Student: The target is a helix-turn-helix type 11 domain-containing protein from the Terrabacteria group, possibly just one domain of it: MDGGEDAQGANDDISKCNNCTLDCTLEELTLLRLLVSEPTMTQKQLAEALGVSERTVKTRTVDLQTRQLLHREGGRRNGRWVVPSVVQDELGVAG

The starting binder is a nanobody, numbered sequentially along its chain: QVQLVESGGGLVQAGGSLRLSCAASGSTGIVLLNGWYRQAPGKQRELVAVIFSNGVTYYADSVEGRSTISSDNAKNTVYLQLSSLKPEDTAVYYCNAVMRYRYNPYEINFYWGQGTQVTVSS

Predicted starting complex, target first:
Amino acid sequence: MDGGEDAQGANDDISKCNNCTLDCTLEELTLLRLLVSEPTMTQKQLAEALGVSERTVKTRTVDLQTRQLLHREGGRRNGRWVVPSVVQDELGVAG
Amino acid sequence: QVQLVESGGGLVQAGGSLRLSCAASGSTGIVLLNGWYRQAPGKQRELVAVIFSNGVTYYADSVEGRSTISSDNAKNTVYLQLSSLKPEDTAVYYCNAVMRYRYNPYEINFYWGQGTQVTVSS
């Protein structure tokens, strides 16, 4: 009878999501969530929104990209940020 | 033009509680997020809590479990409830808002309040 703890299938989707442990700081979570809503924000706009330097934003976005929590698409003129859908799910989006 | 005004700061005994308010006035756009920051003397400003337009919240570890950020859209006001206050919570608390204009979706605007002092005595 009972359901168990086992079972929601294999964890293949988790391994495909790049070991999606969102071990993120508040600042990283805020940045990711903002980019889900506004994927075309520039590093300057992010710096102003988050109250930090552009250098800090660059460091954070590079780190998040290295960790496969964020990537950039498009050309130099109209690039946009992408937060992978599995990461969006782990951000705990409600509503 | 939007202005943010913080209130609710003051002197409080350790273990006490305060409710900070951030009232927005003027022609607001679509709010993307509201945040509360604090800056203690000699330290860098740090993010304390954030609320997004869909109600999602995040908190700094230093205040998690002791703080609640909430919004009241009818009053254009965001609150930060602080409880179990400690002397290390002493700081100037600032609110901010990040907004998008509906006339030009490429414009993101940023507003910061002037700050409200919180002092926690032992």

Tutor: All structures and binding effects here are computed, not measured in a laboratory.

Student: Can I order tryptophan in place of Leu32, arginine in place of Tyr58, tryptophan in place of Tyr59 and isoleucine in place of Phe110 without worrying about losing binding?

Tutor: No, predicted binding drops. Originally, Leu32 in CDR1 rests on the target's Leu34 and Glu38, and Phe110 in CDR3 covers its Met41, Gln45, Glu48 and Ala49. In CDR2, Tyr58 meets the target's Leu26, Leu29 and Arg33 and hydrogen-bonds to its Leu91 backbone, while Tyr59 grazes Leu26. The mutant has no reliable placement, so no single substitution can be blamed.

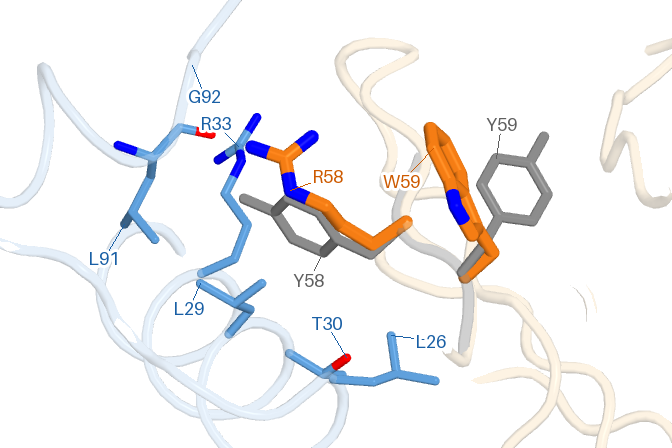
Arginine at 58 and tryptophan at 59, overlaid on the earlier pose near target Leu26, Leu29 and Arg33, with old side chains gray, new ones orange and target residues blue. Here and below, any dashes link polar atoms that lie close in one sampled model; the text counts only contacts that most of the models share.

Student: Good or bad for binding: proline in place of Asn96?

Tutor: Bad, by prediction. Asn96 in CDR3 hydrogen-bonds to the backbone of the target's Ala49, and the mutant finds no dependable pose. Proline cannot donate that bond and may also distort the base of the loop.

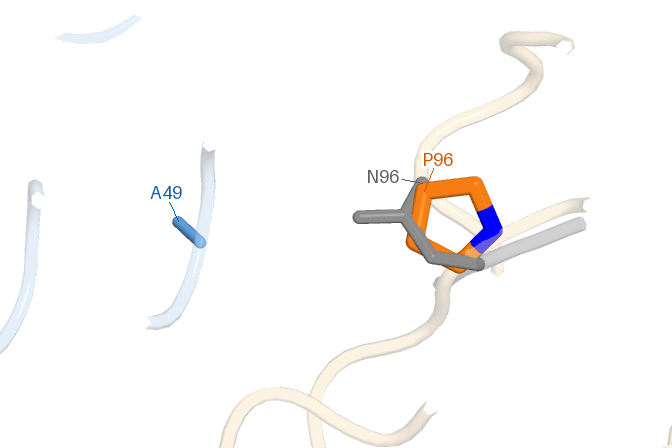
Proline at 96, overlaid on the earlier pose beside target Ala49.

Student: Say we engineer leucine in place of Phe110. Gain, loss, or no real change in binding?

Tutor: No real change is predicted. Leucine keeps the target's Glu48 and Ala49 but lets go of Met41 and Gln45, so the ring seems dispensable. The binder's Asn96 also loses its hydrogen bond, suggesting that proline's problem goes beyond that bond.

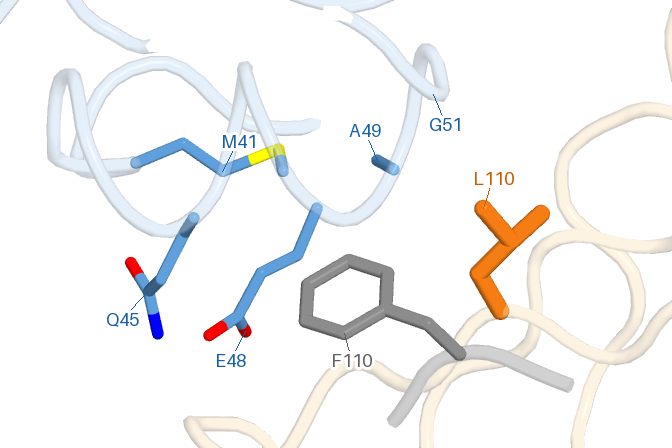
Leucine at 110 with target Met41, Gln45, Glu48 and Ala49.

Student: So if I introduce phenylalanine in place of Leu33, does binding go down?

Tutor: No, it should hold steady. This CDR1 leucine touches the target's Leu34, and the ring also reaches Thr30 and Ala49. The extra contact brings no evident benefit, so we keep the starting design.

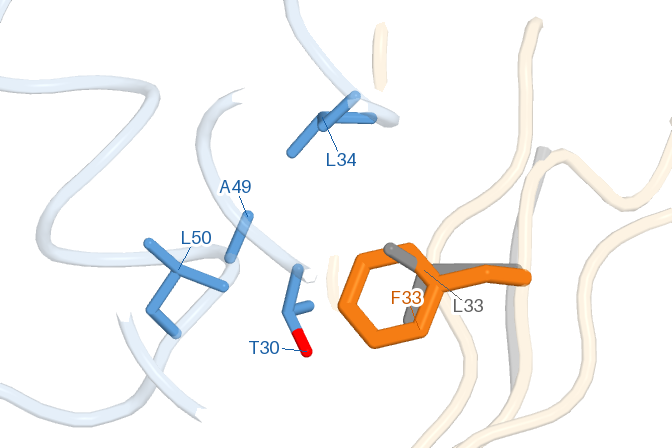
Phenylalanine at 33 with target Thr30, Leu34 and Ala49.

Student: Does the mutant with glutamate in place of Tyr58 outperform the best design so far?

Tutor: No, it is predicted to underperform. Tyrosine's contacts give way to an uncertain pose. Although the target's Arg33 is nearby, its Leu26 and Leu29 probably make this patch too greasy for a charge.

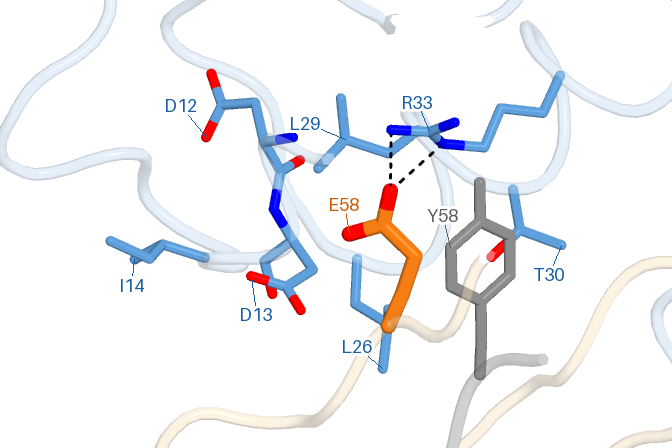
Glutamate at 58, with target residues including Leu26, Leu29 and Arg33.

Student: Can I order alanine in place of Phe110 without risking binding?

Tutor: Yes, binding is expected to improve, making this the best design so far. Of the ring's target partners, alanine keeps only Ala49. The backbone of the binder's Tyr106 gains a hydrogen bond to the target's Gln45, while framework Tyr37 stops resting against the target's Leu50. Removing bulk may let CDR3 settle better.

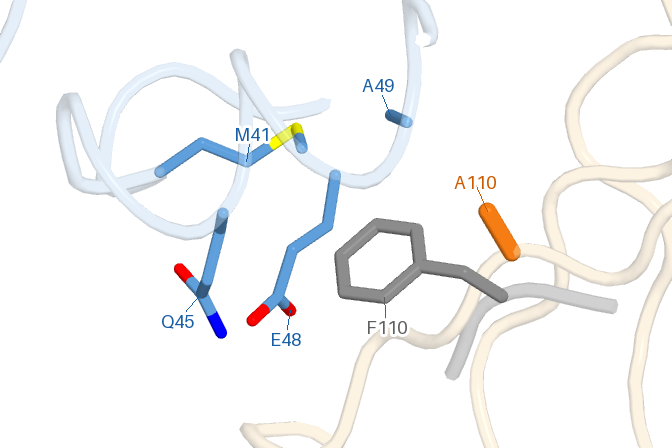
Alanine at 110 with target Met41, Gln45, Glu48 and Ala49.

Student: Good or bad for binding: glutamate in place of Tyr59?

Tutor: Neither, according to the prediction. Both side chains only brush the target's Leu26, which may be why a charge is tolerated here. The binder's Tyr37 regains contact with the target's Leu50, but Tyr59 stays.

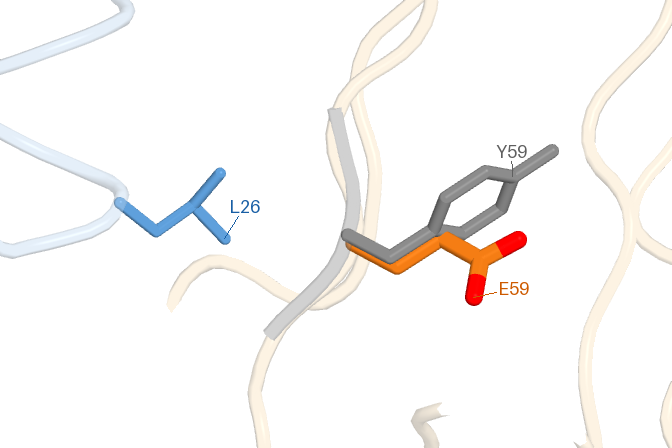
Glutamate at 59 near target Leu26.

Student: Say we put methionine in place of Tyr58. Gain, loss, or no real change?

Tutor: A predicted gain, and we carry it forward alongside Ala110. Methionine gives up the hydrogen bond to the target's Leu91, keeps Leu26, Leu29 and Arg33, and adds Thr30. A flexible, nonpolar chain plausibly fits this helix face better than a rigid ring or a charge. Elsewhere, the binder's Trp112 gains a hydrogen bond to the target's Glu48 backbone, and the binder's Asn54 loses one to Arg33.

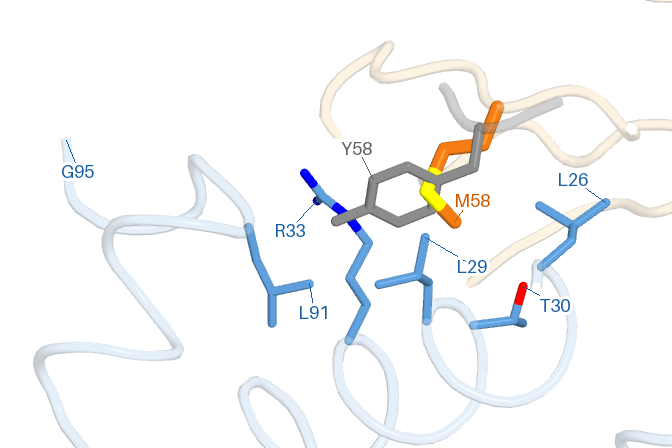
Methionine at 58 with target Leu26, Leu29, Thr30 and Arg33.

Student: So if I introduce glycine in place of Ser53, aspartate in place of Asn54, phenylalanine in place of Val56 and histidine in place of Tyr106, does binding go down?

Tutor: No, predicted binding goes up, and all four join the best design so far. In CDR2, Asp54 forms a salt bridge with the target's Arg33, which asparagine only skimmed. Phe56 keeps valine's contact with Arg33 and extends to the target's Leu91 and Gly92, while Met58 leaves Arg33. Position 53 has no lasting contact either way. His106 hydrogen-bonds through its backbone to the target's Gln45, which Tyr106 had come to touch only lightly.

In the framework, Arg45 gains a hydrogen bond to the target's Gly51 backbone, and Leu47 engages the target's Glu27 and Thr30. An acid and a ring around Arg33 make chemical sense, but the credit cannot be divided.

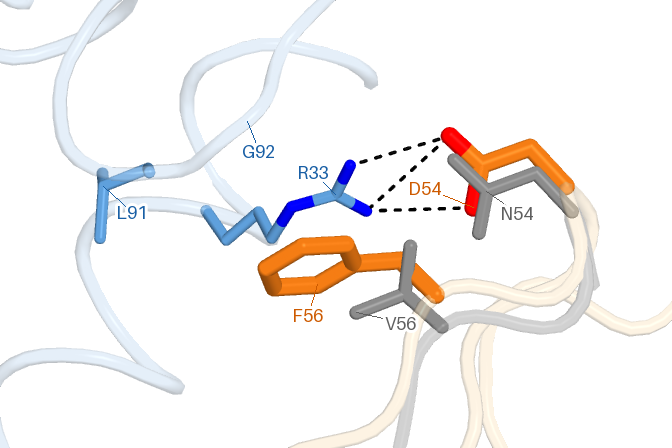
Phenylalanine at 56 and aspartate at 54 with target Arg33, Leu91 and Gly92.

Student: Does lysine in place of Arg100 outperform the best design so far?

Tutor: No, they are predicted to perform alike, so arginine stays. Lysine preserves this CDR3 position's positive charge and its salt bridge with the target's Glu38, and also lies against that residue. The binder's Arg45 loses its hydrogen bond at no apparent cost.

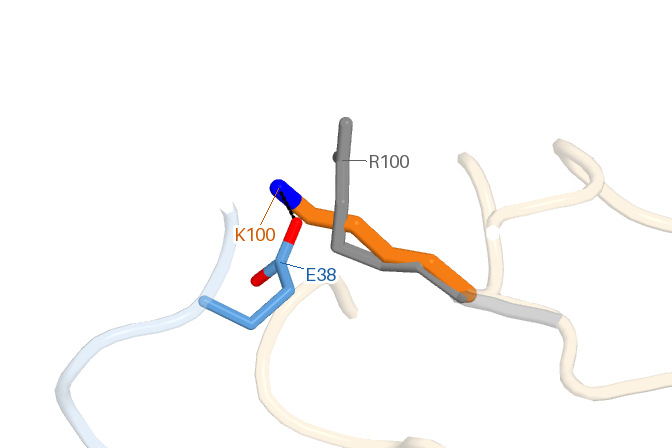
Lysine at 100 with target Glu38.

Student: Can I order alanine in place of Leu33 without worrying about losing binding?

Tutor: Yes, binding should hold steady, though we retain leucine. Alanine hardly reaches the target's Leu34, and the binder's Leu32 loses that contact too. With larger and smaller side chains both tolerated, position 33 seems to contribute little.

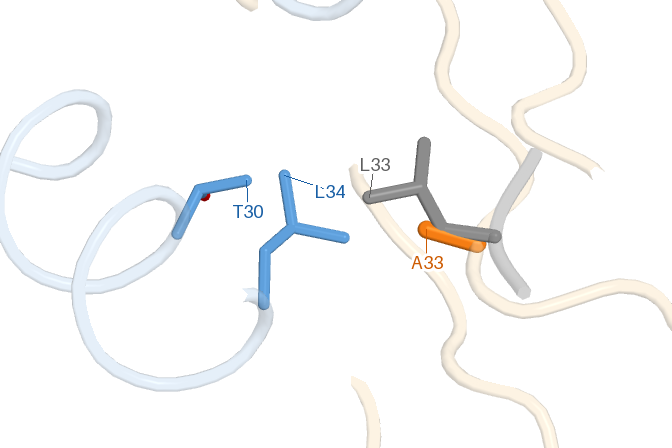
Alanine at 33 with target Thr30 and Leu34.

Student: Good or bad for binding: glutamine in place of Phe52, arginine in place of Tyr59, phenylalanine in place of His106 and proline in place of Ala110?

Tutor: Very bad, in the prediction. Phe52 in CDR2 lies across the target's Thr30 and Arg33; glutamine hydrogen-bonds to Arg33 but abandons Thr30. Arg59 remains peripheral, Phe106 keeps the backbone bond, and Pro110 touches the target's Ala49 as well as Glu48, alanine's current partner. Despite some contacts gained elsewhere, the binder's Phe56 loses the target's Leu91 and Gly92. Disturbed CDR2 packing or a stiffened CDR3 could be responsible.

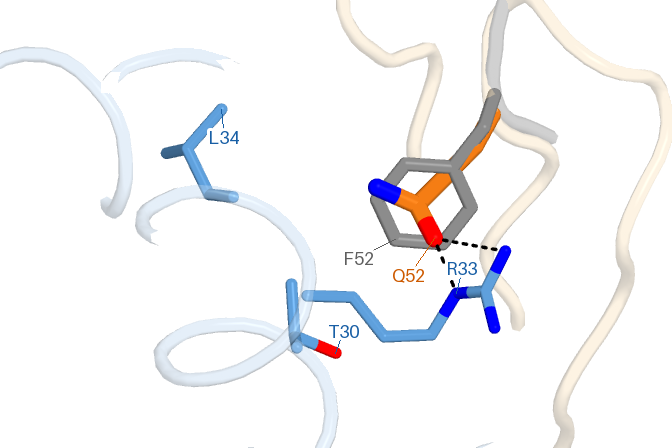
Glutamine at 52 with target Thr30, Arg33 and Leu34.

Student: Say we engineer valine in place of Leu33, glutamate in place of Phe52, tyrosine in place of Phe56 and proline in place of Arg100. Gain, loss, or no real change?

Tutor: A large predicted loss. Glu52 forms a salt bridge with the target's Arg33, but Asp54 loses its own, and both position 52 and Met58 leave the target's Thr30. Tyr56 keeps Arg33 without reaching Leu91 or Gly92. Val33 still meets the target's Leu34, while Pro100 gives up the bridge to Glu38. CDR2 seems to sacrifice packing merely to move a salt bridge, though the proline may hurt too.

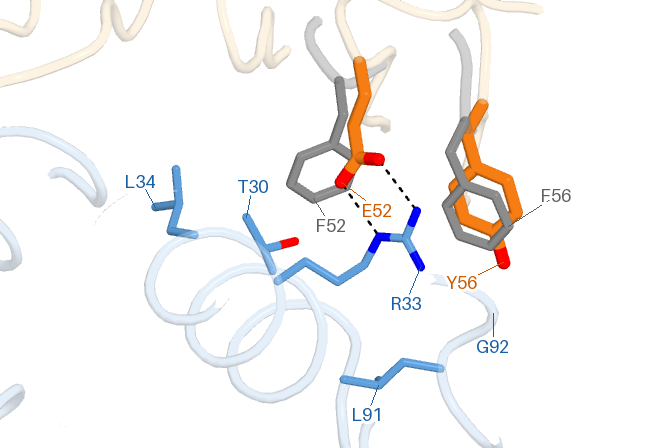
Tyrosine at 56 and glutamate at 52 with target Thr30, Arg33, Leu91 and Gly92.

Student: So if I introduce glycine in place of Arg100, does binding go down?

Tutor: No, it is expected to hold steady, and arginine remains. Glycine makes no stable contact, so the salt bridge to the target's Glu38 disappears, while the binder's Ile108 picks up the target's Gln45. That bridge appears optional, perhaps because water competes for both charges.

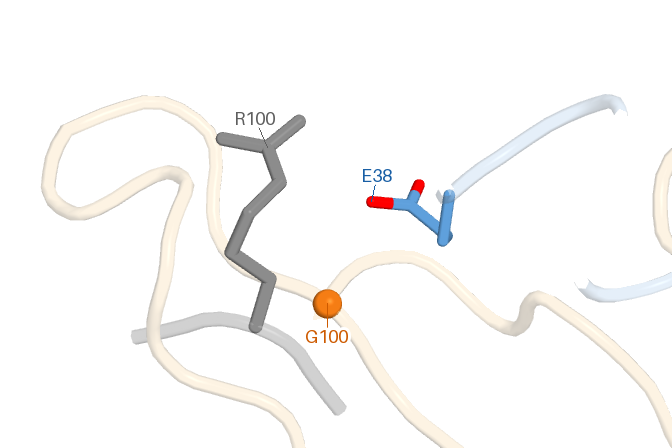
Glycine at 100 near target Glu38.

Student: Does a mutant with isoleucine in place of Leu33, tyrosine in place of Phe52, tryptophan in place of Phe56 and valine in place of Ala110 outperform the best design so far?

Tutor: No, it is predicted to fall far short. Ile33 and Trp56 keep their predecessors' partners, and Val110 adds the target's Ala49. Tyr52 stays on the target's Arg33 but hydrogen-bonds to Thr30 instead of packing there. The binder's Leu47 and Met58 also lose Thr30, and Leu47 loses its bond to the target's Glu27. Larger side chains may push the binder off this helix, but none is tested alone.

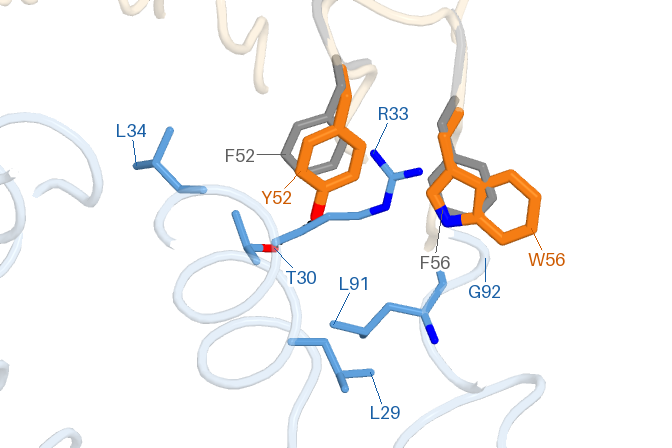
Tryptophan at 56 and tyrosine at 52 with target Thr30, Arg33, Leu91 and Gly92.

Student: Can I order valine in place of Leu33, leucine in place of Phe56, leucine in place of Asn96 and glutamine in place of Ala110 without risking binding?

Tutor: No, predicted binding drops sharply. Leu56 retains only the target's Arg33, and Leu96 cannot make asparagine's hydrogen bond to Ala49. Val33 keeps the target's Leu34, and Gln110 meets its Glu48 and Ala49. The binder's His106 loses its bond to the target's Gln45, and its Leu47 loses Thr30. With both CDR2 and CDR3 disturbed, the cause is unresolved.

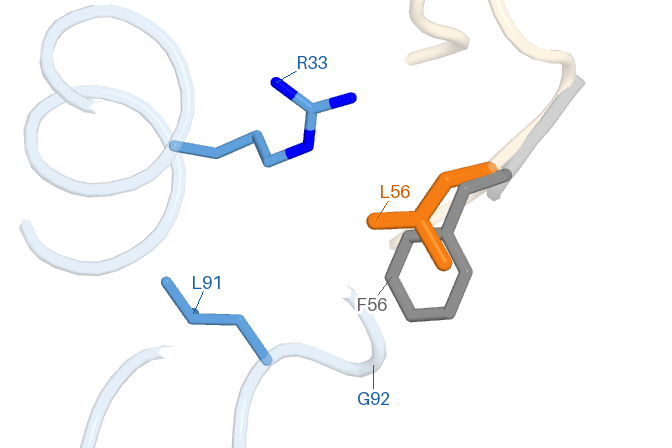
Leucine at 56 with target Arg33, Leu91 and Gly92.

Student: Which design comes out best overall?

Tutor: The one with Gly53, Asp54, Phe56, Met58, His106 and Ala110, which has a confidently modelled interface and is predicted to bind far better than the start: QVQLVESGGGLVQAGGSLRLSCAASGSTGIVLLNGWYRQAPGKQRELVAVIFGDGFTMYADSVEGRSTISSDNAKNTVYLQLSSLKPEDTAVYYCNAVMRYRYNPHEINAYWGQGTQVTVSS

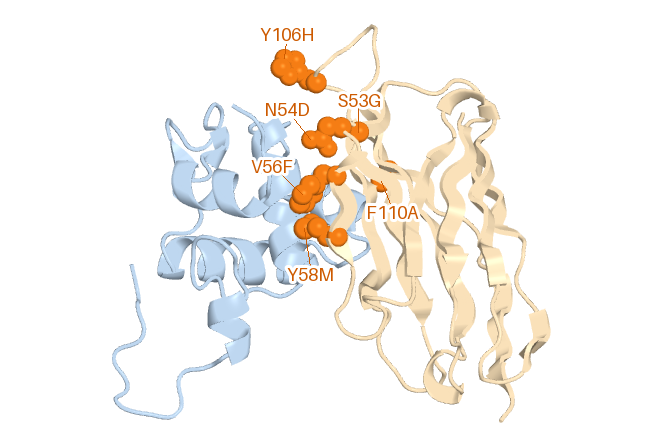
The final complex, with the target pale blue, the binder pale orange and side chains that differ from the start as orange spheres.

Student: What does this target want from a binder?

Tutor: The predictions favor nonpolar packing on the target helix bearing Leu26, Leu29, Thr30 and Arg33, supplied by the binder's Leu47, Phe52 and flexible Met58. They also favor Asp54 and Phe56 around the target's Arg33, though these arrive as part of a group. Near the target's Glu48 and Ala49, they favor a small side chain at binder position 110, with Asn96 and Trp112 hydrogen-bonding to the target's backbone. Binder positions 33, 59 and 100 look tolerant.

They argue against a charge at 58 and proline at 96. Replacing Phe52 or Phe56 looks risky, although that evidence comes only from combined substitutions. Extra contacts or a new salt bridge do not by themselves improve predicted binding, and the packing around the target's Thr30 appears especially worth preserving.